The starting design is a 93-residue minibinder that rests its first helix and several strands against a TIGR04255 family protein from an unclassified Mesorhizobium. The target sequence may be just one domain of that protein.

Target: MSKLPSKLRADGVVEAILEIRFESSEIPELLLGKIVDFPAWKGWVPSRLPLSDIPLPIRRADKNLQHQPLLQLSSPDGNEALKVGDNVVSRHALTYPGWTAFEPRLLETFRLLYDRIPGLSVTRLGLRYVNLLHPDIHMIEDVNALNLTILVGDNRLTPPLNLNYRRKTTDWHETMIRIASPEFVTSAHQGFSTLIDIDVYTPDGTVVPDYGTCVGWLNDAHAILKDHFFELLHDETIEALKVD

Starting design: SPLEEARRLFAAVADGDEDGVYRIFFEGEDYVAKKRPVEEDDILNELRTQYEFYNEDEELLYFVVIEVQRRYPGHPDRAIAVHFFDADGERLD

Here is the predicted structure of the unmutated complex.
């Protein structure tokens, strides 16, 4: 397998996300109002997220609540969302359009932040794809249908399984991969046998200096994510599902 | 309504101390919110944190439960739910 496909006949992506964490010289309350007014999501429908019910002193003190969004803007067709918090913006594809269509949206988000946010300092980037694989669509009956073997001694572990592992590919890219049976996954989606959730992100302490670096990081992150995803599929599965 | 009153008092939480005790001055009266130890479910990657709200006479008025679904330990992306309960443990929301 010397070349990975650009698209599968029935991909499993249920959500693709760019998360941007940042600092600014402006206070969070003014930033929220400014970001929601950007032209890229004009006419999108706002809704409050559960964190908005939690007062700032509690949100600030609890690490599990930090960097979480307060507000969601939903596109009118329901295919996209933007989530905004005190120091975070995330751009979501809720219907994955493919990289060729998704990338321009992400570059637009970077440009708007750099052009309009005073004293912007990007402190973390994350690109995450959530895949739900189905027996009848993707030919993945369970976790053991993946190109993955987990042994305890001579005994192969059997589902249900829930595992996480981390890979480091470059000095700027760490990847966390979660593979899980449905018993371990809270989701409104039905009928899947396997979650593959891949998050490529900047290591702790990284400061991303400018727009061009964000773009370069993003393109490398997508390639890394694609490599890790297809590494988990057998060649026979890839050949059976690929479009190109 | 009791839910609206609970939400307003929760929203009035001010800075707390290192022991998880938060002071509240709301509509001319003093209240205290106390954070209970976090409960973790590592199998489901869930955290449950309870905040109990007391009046000046140390009577429990209600409590709020914050549930956080983590993708894995330490992952920043979380699903969050906030639930309100009366002093008897009956859900308000």
């Amino acid at each position: 397998m010397s070349k990975l496909p650009s698209k599968l006949r029935a991909d499993g992506v249920v959500e693709a996300i760019l998360e941007i964490r940042f600092e600014s010289s402006e206070i969070p309350e003014l930033l929220l109002g400014k970001i929601v007014d950007f032209p890229a999501w004009k006419g999108w429908v706002p809704s409050r997220l559960p964190l908005s019910d939690i007062p700032l002193p509690i949100r600030r003190a609890d690490k599990n609540l930090q960097h979480q969004p307060l507000l969601q803007l939903s596109s009118p067709d329901g295919n996209e969302a933007l989530k905004v918090g005190d120091n975070v913006v995330s751009r979501h594809a809720l219907t994955y359009p493919g990289w060729t269509a998704f990338e321009p949206r992400l570059l637009e988000t970077f440009r708007l932040l750099y052009d309009r946010i005073p004293g912007l300092s990007v402190t973390r980037l994350g690109l995450r794809y959530v895949n739900l694989l189905h027996p009848d669509i993707h030919m993945i009956e369970d976790v053991n249908a993946l190109n993955l073997t987990i042994l305890v001694g001579d005994n192969r572990l059997t589902p249900p399984l829930n595992l996480n592992y981390r890979r480091k590919t470059t000095d700027w890219h760490e990847t966390m991969i979660r593979i899980a049976s449905p018993e371990f996954v809270t989701s409104a989606h039905q009928g899947f046998s396997t979650l593959i959730d891949i998050d490529v992100y900047t290591p702790d302490g990284t400061v991303v200096p400018d727009y061009g670096t964000c773009v370069g990081w993003l393109n490398d992150a997508h390639a890394i994510l694609k490599d890790h995803f297809f590494e988990l599929l057998h060649d026979e599965t890839i050949e059976a599902l690929k479009v190109d | 309504s009791p839910l609206e009153e609970a939400r307003r008092l929760f929203a009035a939480v001010a800075d707390g101390d290192e022991d998880g005790v938060y002071r509240i001055f709301f509509e001319g009266e003093d209240y205290v919110a106390k954070k209970r130890p976090v409960e973790e479910d590592d199998i489901l990657n869930e955290l449950r944190t309870q905040y109990e709200f007391y009046n000046e006479d140390e009577e429990l008025l209600y409590f709020v439960v914050i549930e956080v679904q983590r993708r894995y330990p330490g992952h920043p992306d979380r699903a969050i739910a906030v639930h309100f309960f009366d002093a008897d443990g009956e859900r308000l929301d």

The structures here are computed, and each effect on binding is a judgment drawn from a modelled interface, with nothing measured.

The binder covers two patches. On a stretch of target helix and loop, binder F10, V13, Y22, Y51, I66 and V82 gather around target I54, P55 and I58, while binder I80 lies against target P50, L51, L65 and Q68. On the target's strands, binder Y72 meets N164 and M176, and binder R71 and D77 form salt bridges with D199 and R128, respectively.

## D15L in strand 1

What happens when leucine replaces an aspartate in the binder's first strand? D15L is predicted to bind worse. Neither residue keeps a steady hold on the target, although binder Y22 loses its contact with target P57. The cost may be indirect, and the contacts do little to explain it.

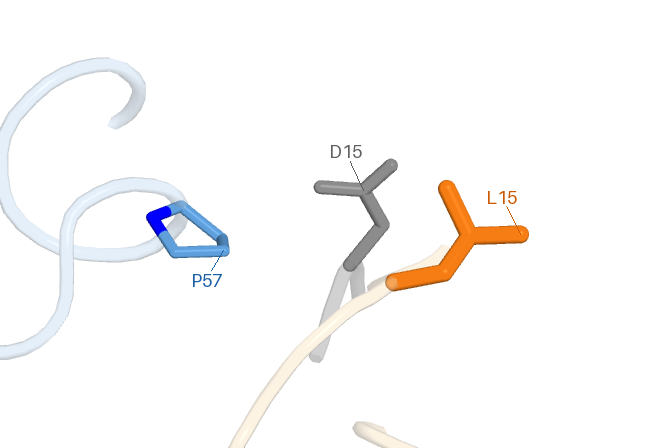
D15L with target P57, showing the old side chain in gray, the new one in orange and the target in blue. Each close-up shows one of several predicted models, with close polar atoms joined by dashes; only those that persist from model to model count as bonds in the text.

## Y72P in strand 6

Can proline stand in for tyrosine? With Y72P, computed binding goes down. The proline keeps target N164 but leaves M176 to binder P73, and binder D77 loses its salt bridge to target R128. Proline has less reach than an aromatic ring and restricts the backbone, and either could matter here.

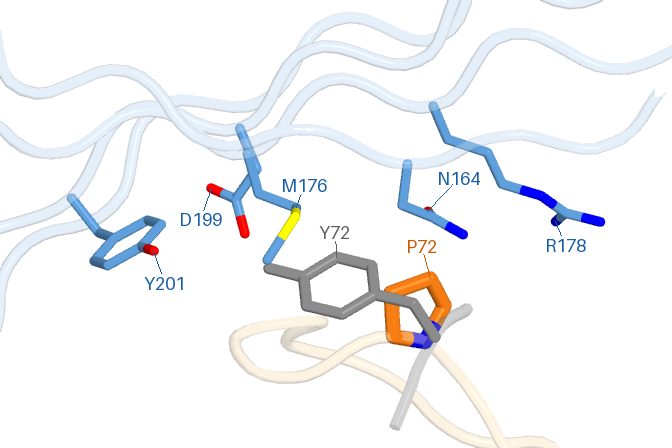
Y72P with target N164, M176, R178, D199 and Y201.

## R7L in helix 1

How does a hydrophobic residue fare in place of this arginine? R7L is expected to hurt. The salt bridge to target D53 disappears, and leucine finds no lasting partner. The binder also shifts, separating its Y72 from target M176 and its D77 from target R128. A greasy side chain may be a poor neighbor for the acidic D53.

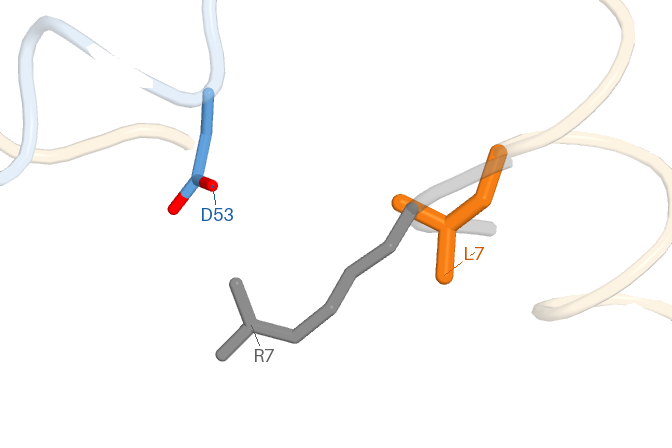
R7L with target D53.

## R7K in helix 1

What about lysine at the same position? R7K leaves predicted binding about unchanged, so arginine stays. Lysine makes no steady target contact either, which suggests that the bridge to target D53 is dispensable. Its advantage over leucine may simply be that it remains positive and polar.

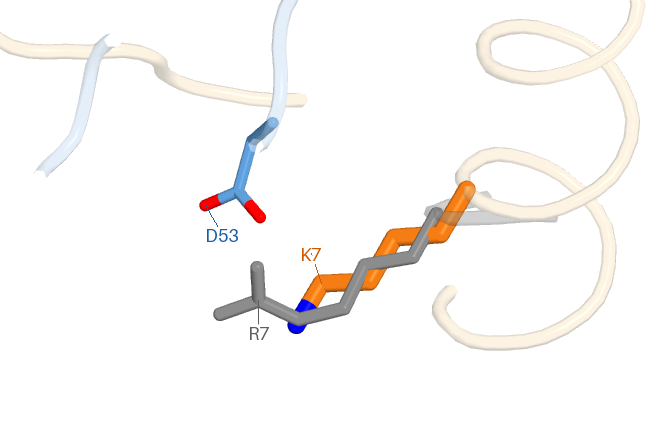
R7K beside target D53.

## D77A in strand 7

What does trimming this aspartate to alanine do? D77A reduces predicted binding. The aspartate paired with target R128, whereas alanine sits against target Q68 and makes a backbone hydrogen bond to it. Those contacts apparently do not make up for removing the acidic side chain.

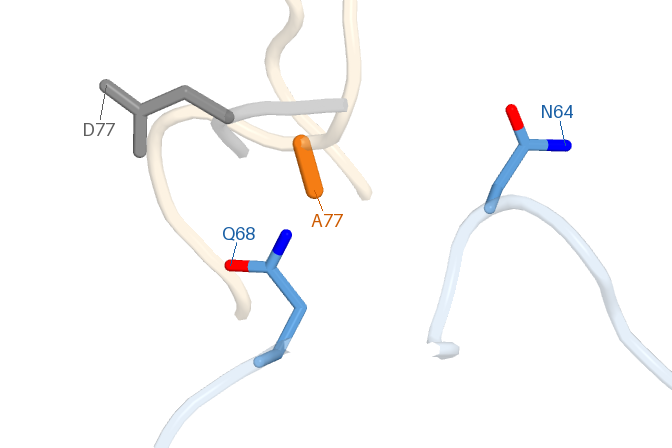
D77A with target N64 and Q68, the old binder laid onto the new pose.

## Y22W/R71L/I80L across three strands

How do a larger ring in strand 2 and leucines in strands 6 and 8 work together? Y22W/R71L/I80L is predicted to bind worse. Tryptophan keeps target I58 but loses P57. Binder L71 gives up the bridge to target D199 and only grazes R128 and N164. Binder L80 just brushes target P50, where isoleucine also nestled against L51, L65 and Q68.

Elsewhere, binder H75 meets target D199, and binder D77 parts from target R128. All three swapped positions lose contacts, so none can be blamed alone.

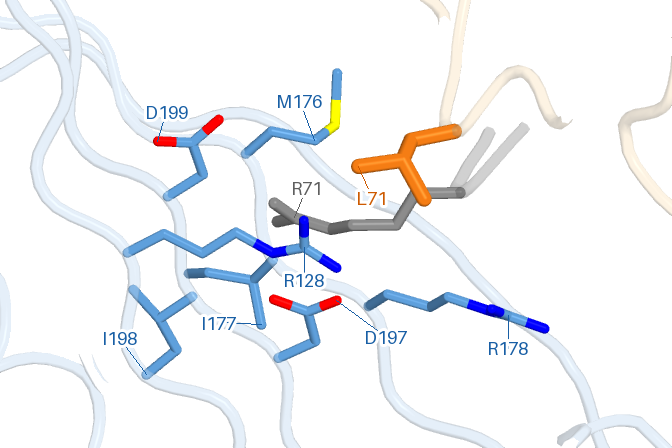
R71L with target R128, M176, I177, R178, D197, I198 and D199.

## R71D in strand 6

What if this arginine's charge is reversed? With R71D, computed binding stays about level, and the swap is not kept. Arginine paired with target D199 but lay close to the positive R128. Aspartate instead bridges to target R178 and makes a backbone hydrogen bond to R128, while the binder shifts and its D77 loses its salt bridge. This patch carries both charges, which may be why either sign is tolerated.

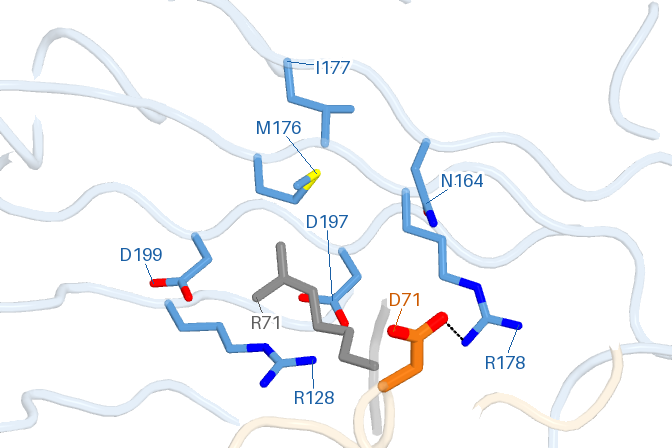
R71D with target R128, N164, M176, I177, R178, D197 and D199.

## V68P/Y72R/D77E in strands 6 and 7

What comes of combining a proline, an arginine and a longer acid? V68P/Y72R/D77E is predicted to bind far worse. Previously, binder V68 grazed target N64 and L65, Y72 lay on target N164 and M176, and D77 paired with target R128. The candidate cannot be placed reliably on the target, so its contacts are unknown. Proline may disrupt the strand, but its effect cannot be separated from the other swaps.

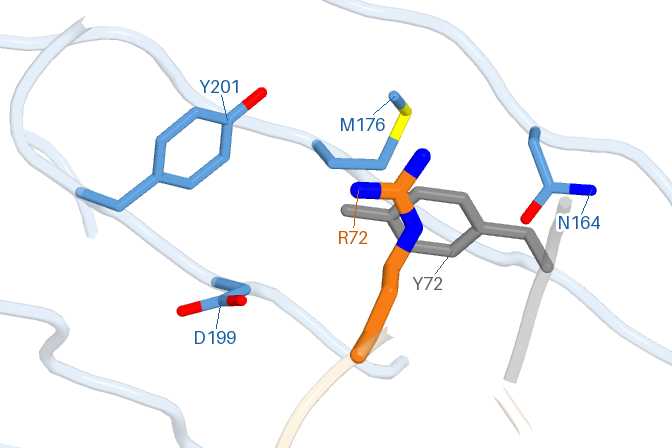
Y72R with target N164, M176, D199 and Y201, the candidate laid onto the earlier design's pose.

## F10A/R70A/R71K in helix 1 and strand 6

How does the binder take two alanines and a lysine? Computed binding goes down with F10A/R70A/R71K. Binder F10 covered target I54, P55 and I58, while alanine only skims D53 and P55. Binder A70 loses a faint touch on target N64. Binder K71 still crowds target R128, and trades the D199 bridge for a backbone hydrogen bond to R178.

Elsewhere, binder R7 and F84 settle against target D53, binder K35 bridges to target D62, and binder I80 leaves target P50. Lost hydrophobic cover is a plausible cause, though this candidate does not isolate it.

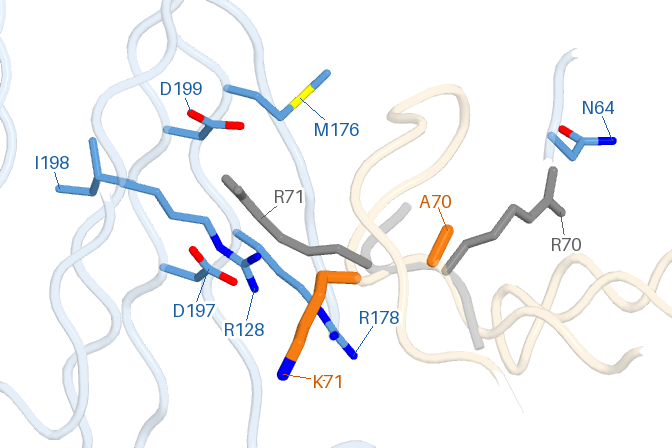
R71K and R70A with target N64, R128, M176, R178, D197, I198 and D199.

## R71F in strand 6

Can an aromatic ring take arginine's place? R71F leaves predicted binding essentially unchanged and is not carried forward. Phenylalanine lies against target R178 and D197 instead of R128 and D199. New packing and relief from like-charge repulsion may offset the missing salt bridge.

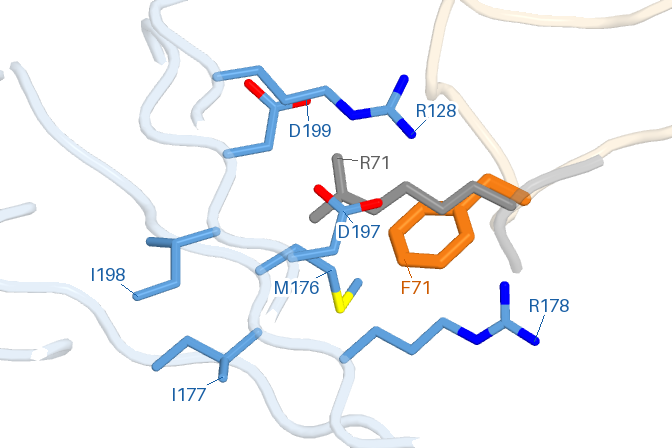
R71F with target R128, M176, I177, R178, D197, I198 and D199.

## P76Q in strand 7

What does glutamine do in place of this proline? P76Q is expected to make little difference, so proline stays. The backbone hydrogen bond to target Q68 goes, and glutamine finds no steady replacement. Binder D77 also loses its bridge to target R128 and comes near the acidic target E15. The contacts do not explain why this costs so little, but they suggest that neither lost bond is essential.

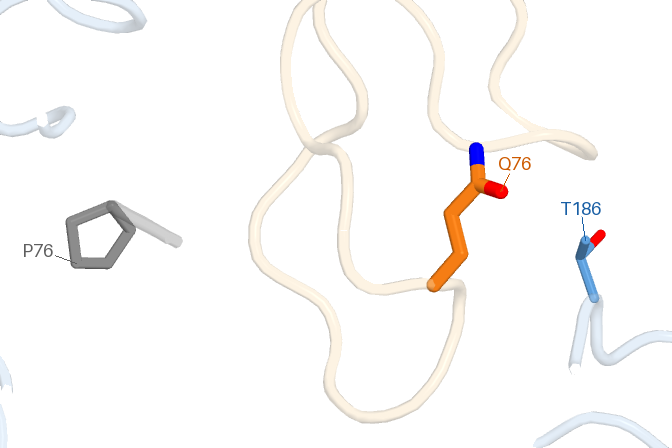
P76Q with target T186, the old binder laid onto the new pose.

## A81P in strand 8

How does proline fare in place of this alanine? A81P reduces predicted binding. Neither residue has a steady target contact, yet the binder shifts. Its K35 and Y51 gain polar contacts with target D62, while its I80 loses target P50. Proline lacks the backbone hydrogen that strands use for pairing, so a distorted strand is a reasonable guess.

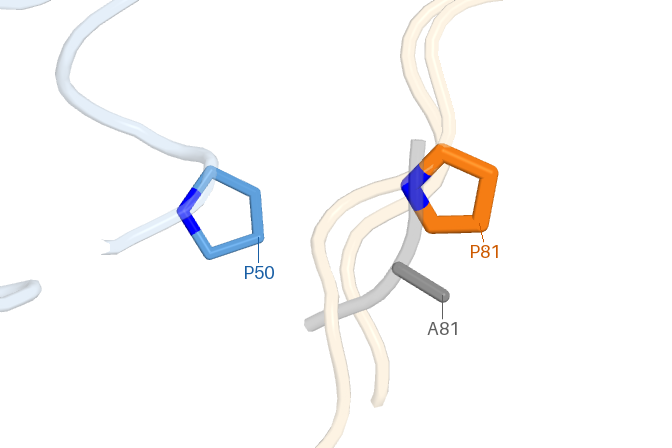
A81P with target P50.

## L47I in strand 5

Does moving a side chain's branch point matter? With L47I, computed binding is about the same, and leucine is retained. Both residues rest against target N64, so this spot seems to accept either shape.

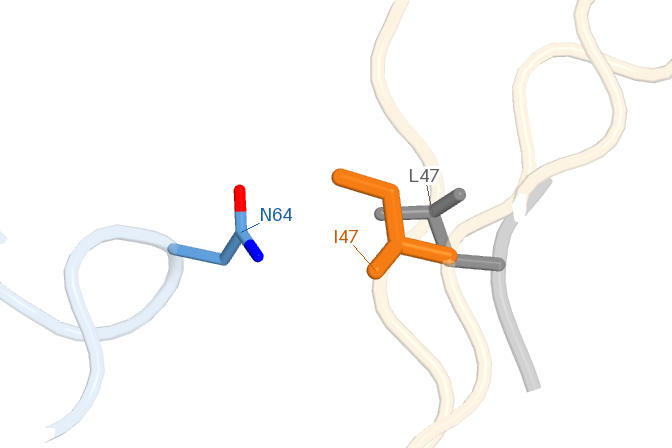
L47I with target N64.

## R70F in strand 6

What happens when this arginine becomes phenylalanine? R70F is predicted to bind about as well as the starting design, which remains the best design so far. Both side chains only graze target N64, and binder I80 loses target P50. The position probably engages the target too lightly for a ring to add much.

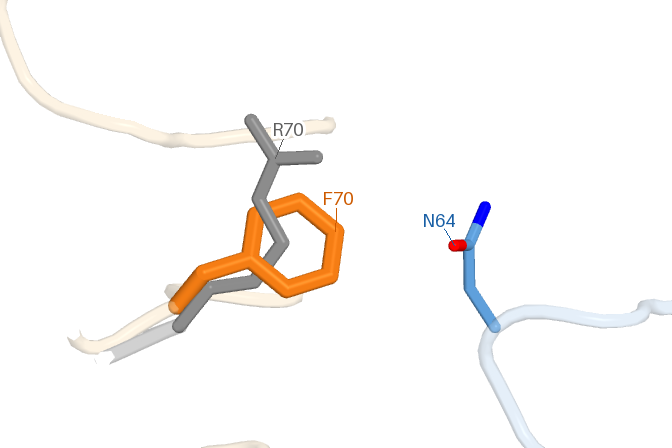
R70F with target N64.

## V68L in strand 6

What does lengthening valine to leucine do? V68L is predicted to bind better and becomes the best design so far. Valine only brushed target N64 and L65, whereas leucine packs against L65 and Q68. Its extra reach probably lets it cover surface that valine left open.

Binder K35 gains a salt bridge and Y51 a hydrogen bond to target D62, and binder D77 adds a backbone hydrogen bond to target Q68. Meanwhile, binder Y22, L47 and I80 lose their contacts with target P57, N64 and P50, respectively. One added carbon rearranges contacts well beyond its own position.

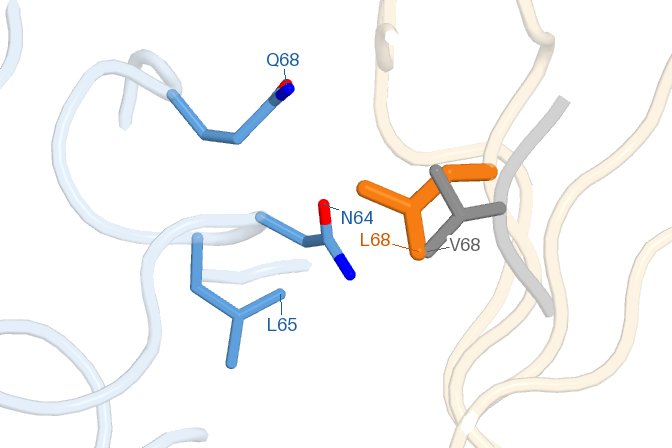
V68L with target N64, L65 and Q68.

## F10M/I43A/H75A in helix 1, a loop and strand 7

With V68L in place, how do a methionine and two alanines fare? F10M/I43A/H75A improves predicted binding, and all three swaps are kept. Binder M10 holds target I54 and P55 as phenylalanine did, exchanging I58 for D53. Binder I43 lightly touched target E183 and F184, and alanine grazes only F184. Binder position 75 has no steady target contact before or after.

Flexible methionine may fit this surface well, or the alanines may remove unhelpful bulk. The contacts do not settle which swap deserves the credit.

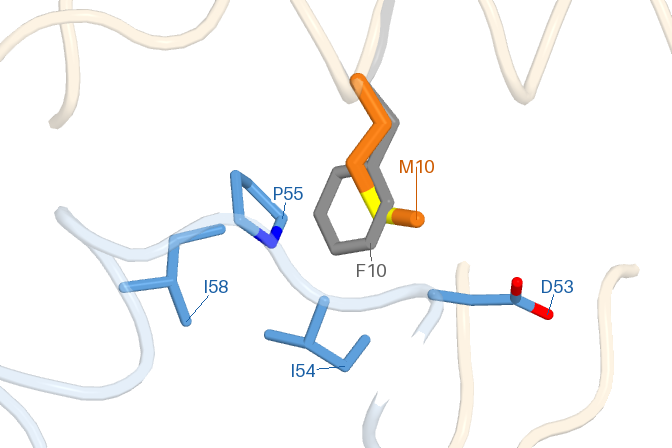
F10M with target D53, I54, P55 and I58.

## What this target wants

The best design overall carries F10M/I43A/V68L/H75A. It is predicted to bind far better than the start, and its interface is modelled with confidence.

Final design: SPLEEARRLMAAVADGDEDGVYRIFFEGEDYVAKKRPVEEDDALNELRTQYEFYNEDEELLYFVVIELQRRYPGAPDRAIAVHFFDADGERLD

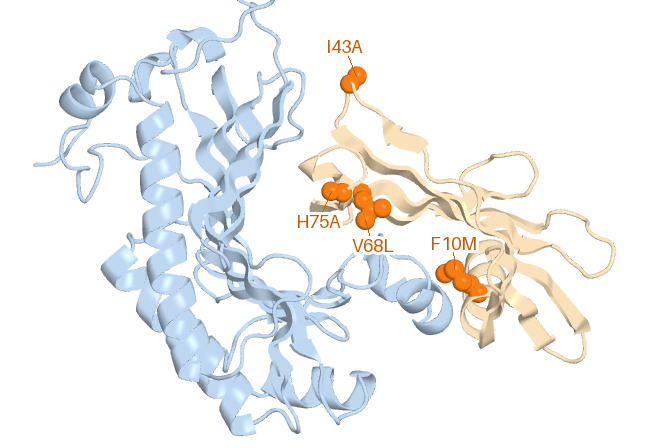
The whole final complex, with the target in pale blue, the binder in pale orange and side chains that differ from the start as orange spheres.

The predictions favor hydrophobic cover over the target's helix and loop patch. Binder M10, V13, Y22, Y51, I66 and V82 surround target I54, P55 and I58, and leucine at binder position 68 reaches target L65 and Q68. That leucine is the only swap predicted to help on its own. A sizeable nonpolar residue seems preferable at binder position 10, though that evidence comes from combined swaps. Binder K35 and Y51 add polar contacts to target D62, but these also appear in a candidate with reduced predicted binding, so they are no guarantee.

On the target's strands, the predictions favor keeping binder Y72 against target N164 and M176, and the acidic binder D77 near target R128. Binder R71 ends up bridging target D197 and D199, although aspartate and phenylalanine do about as well there in the starting design. Near target D53, binder position 7 suits either arginine or lysine.

The predictions argue against new prolines in binder strands 6 and 8, leucine at binder positions 7 and 15, and combinations that strip packing from several places at once.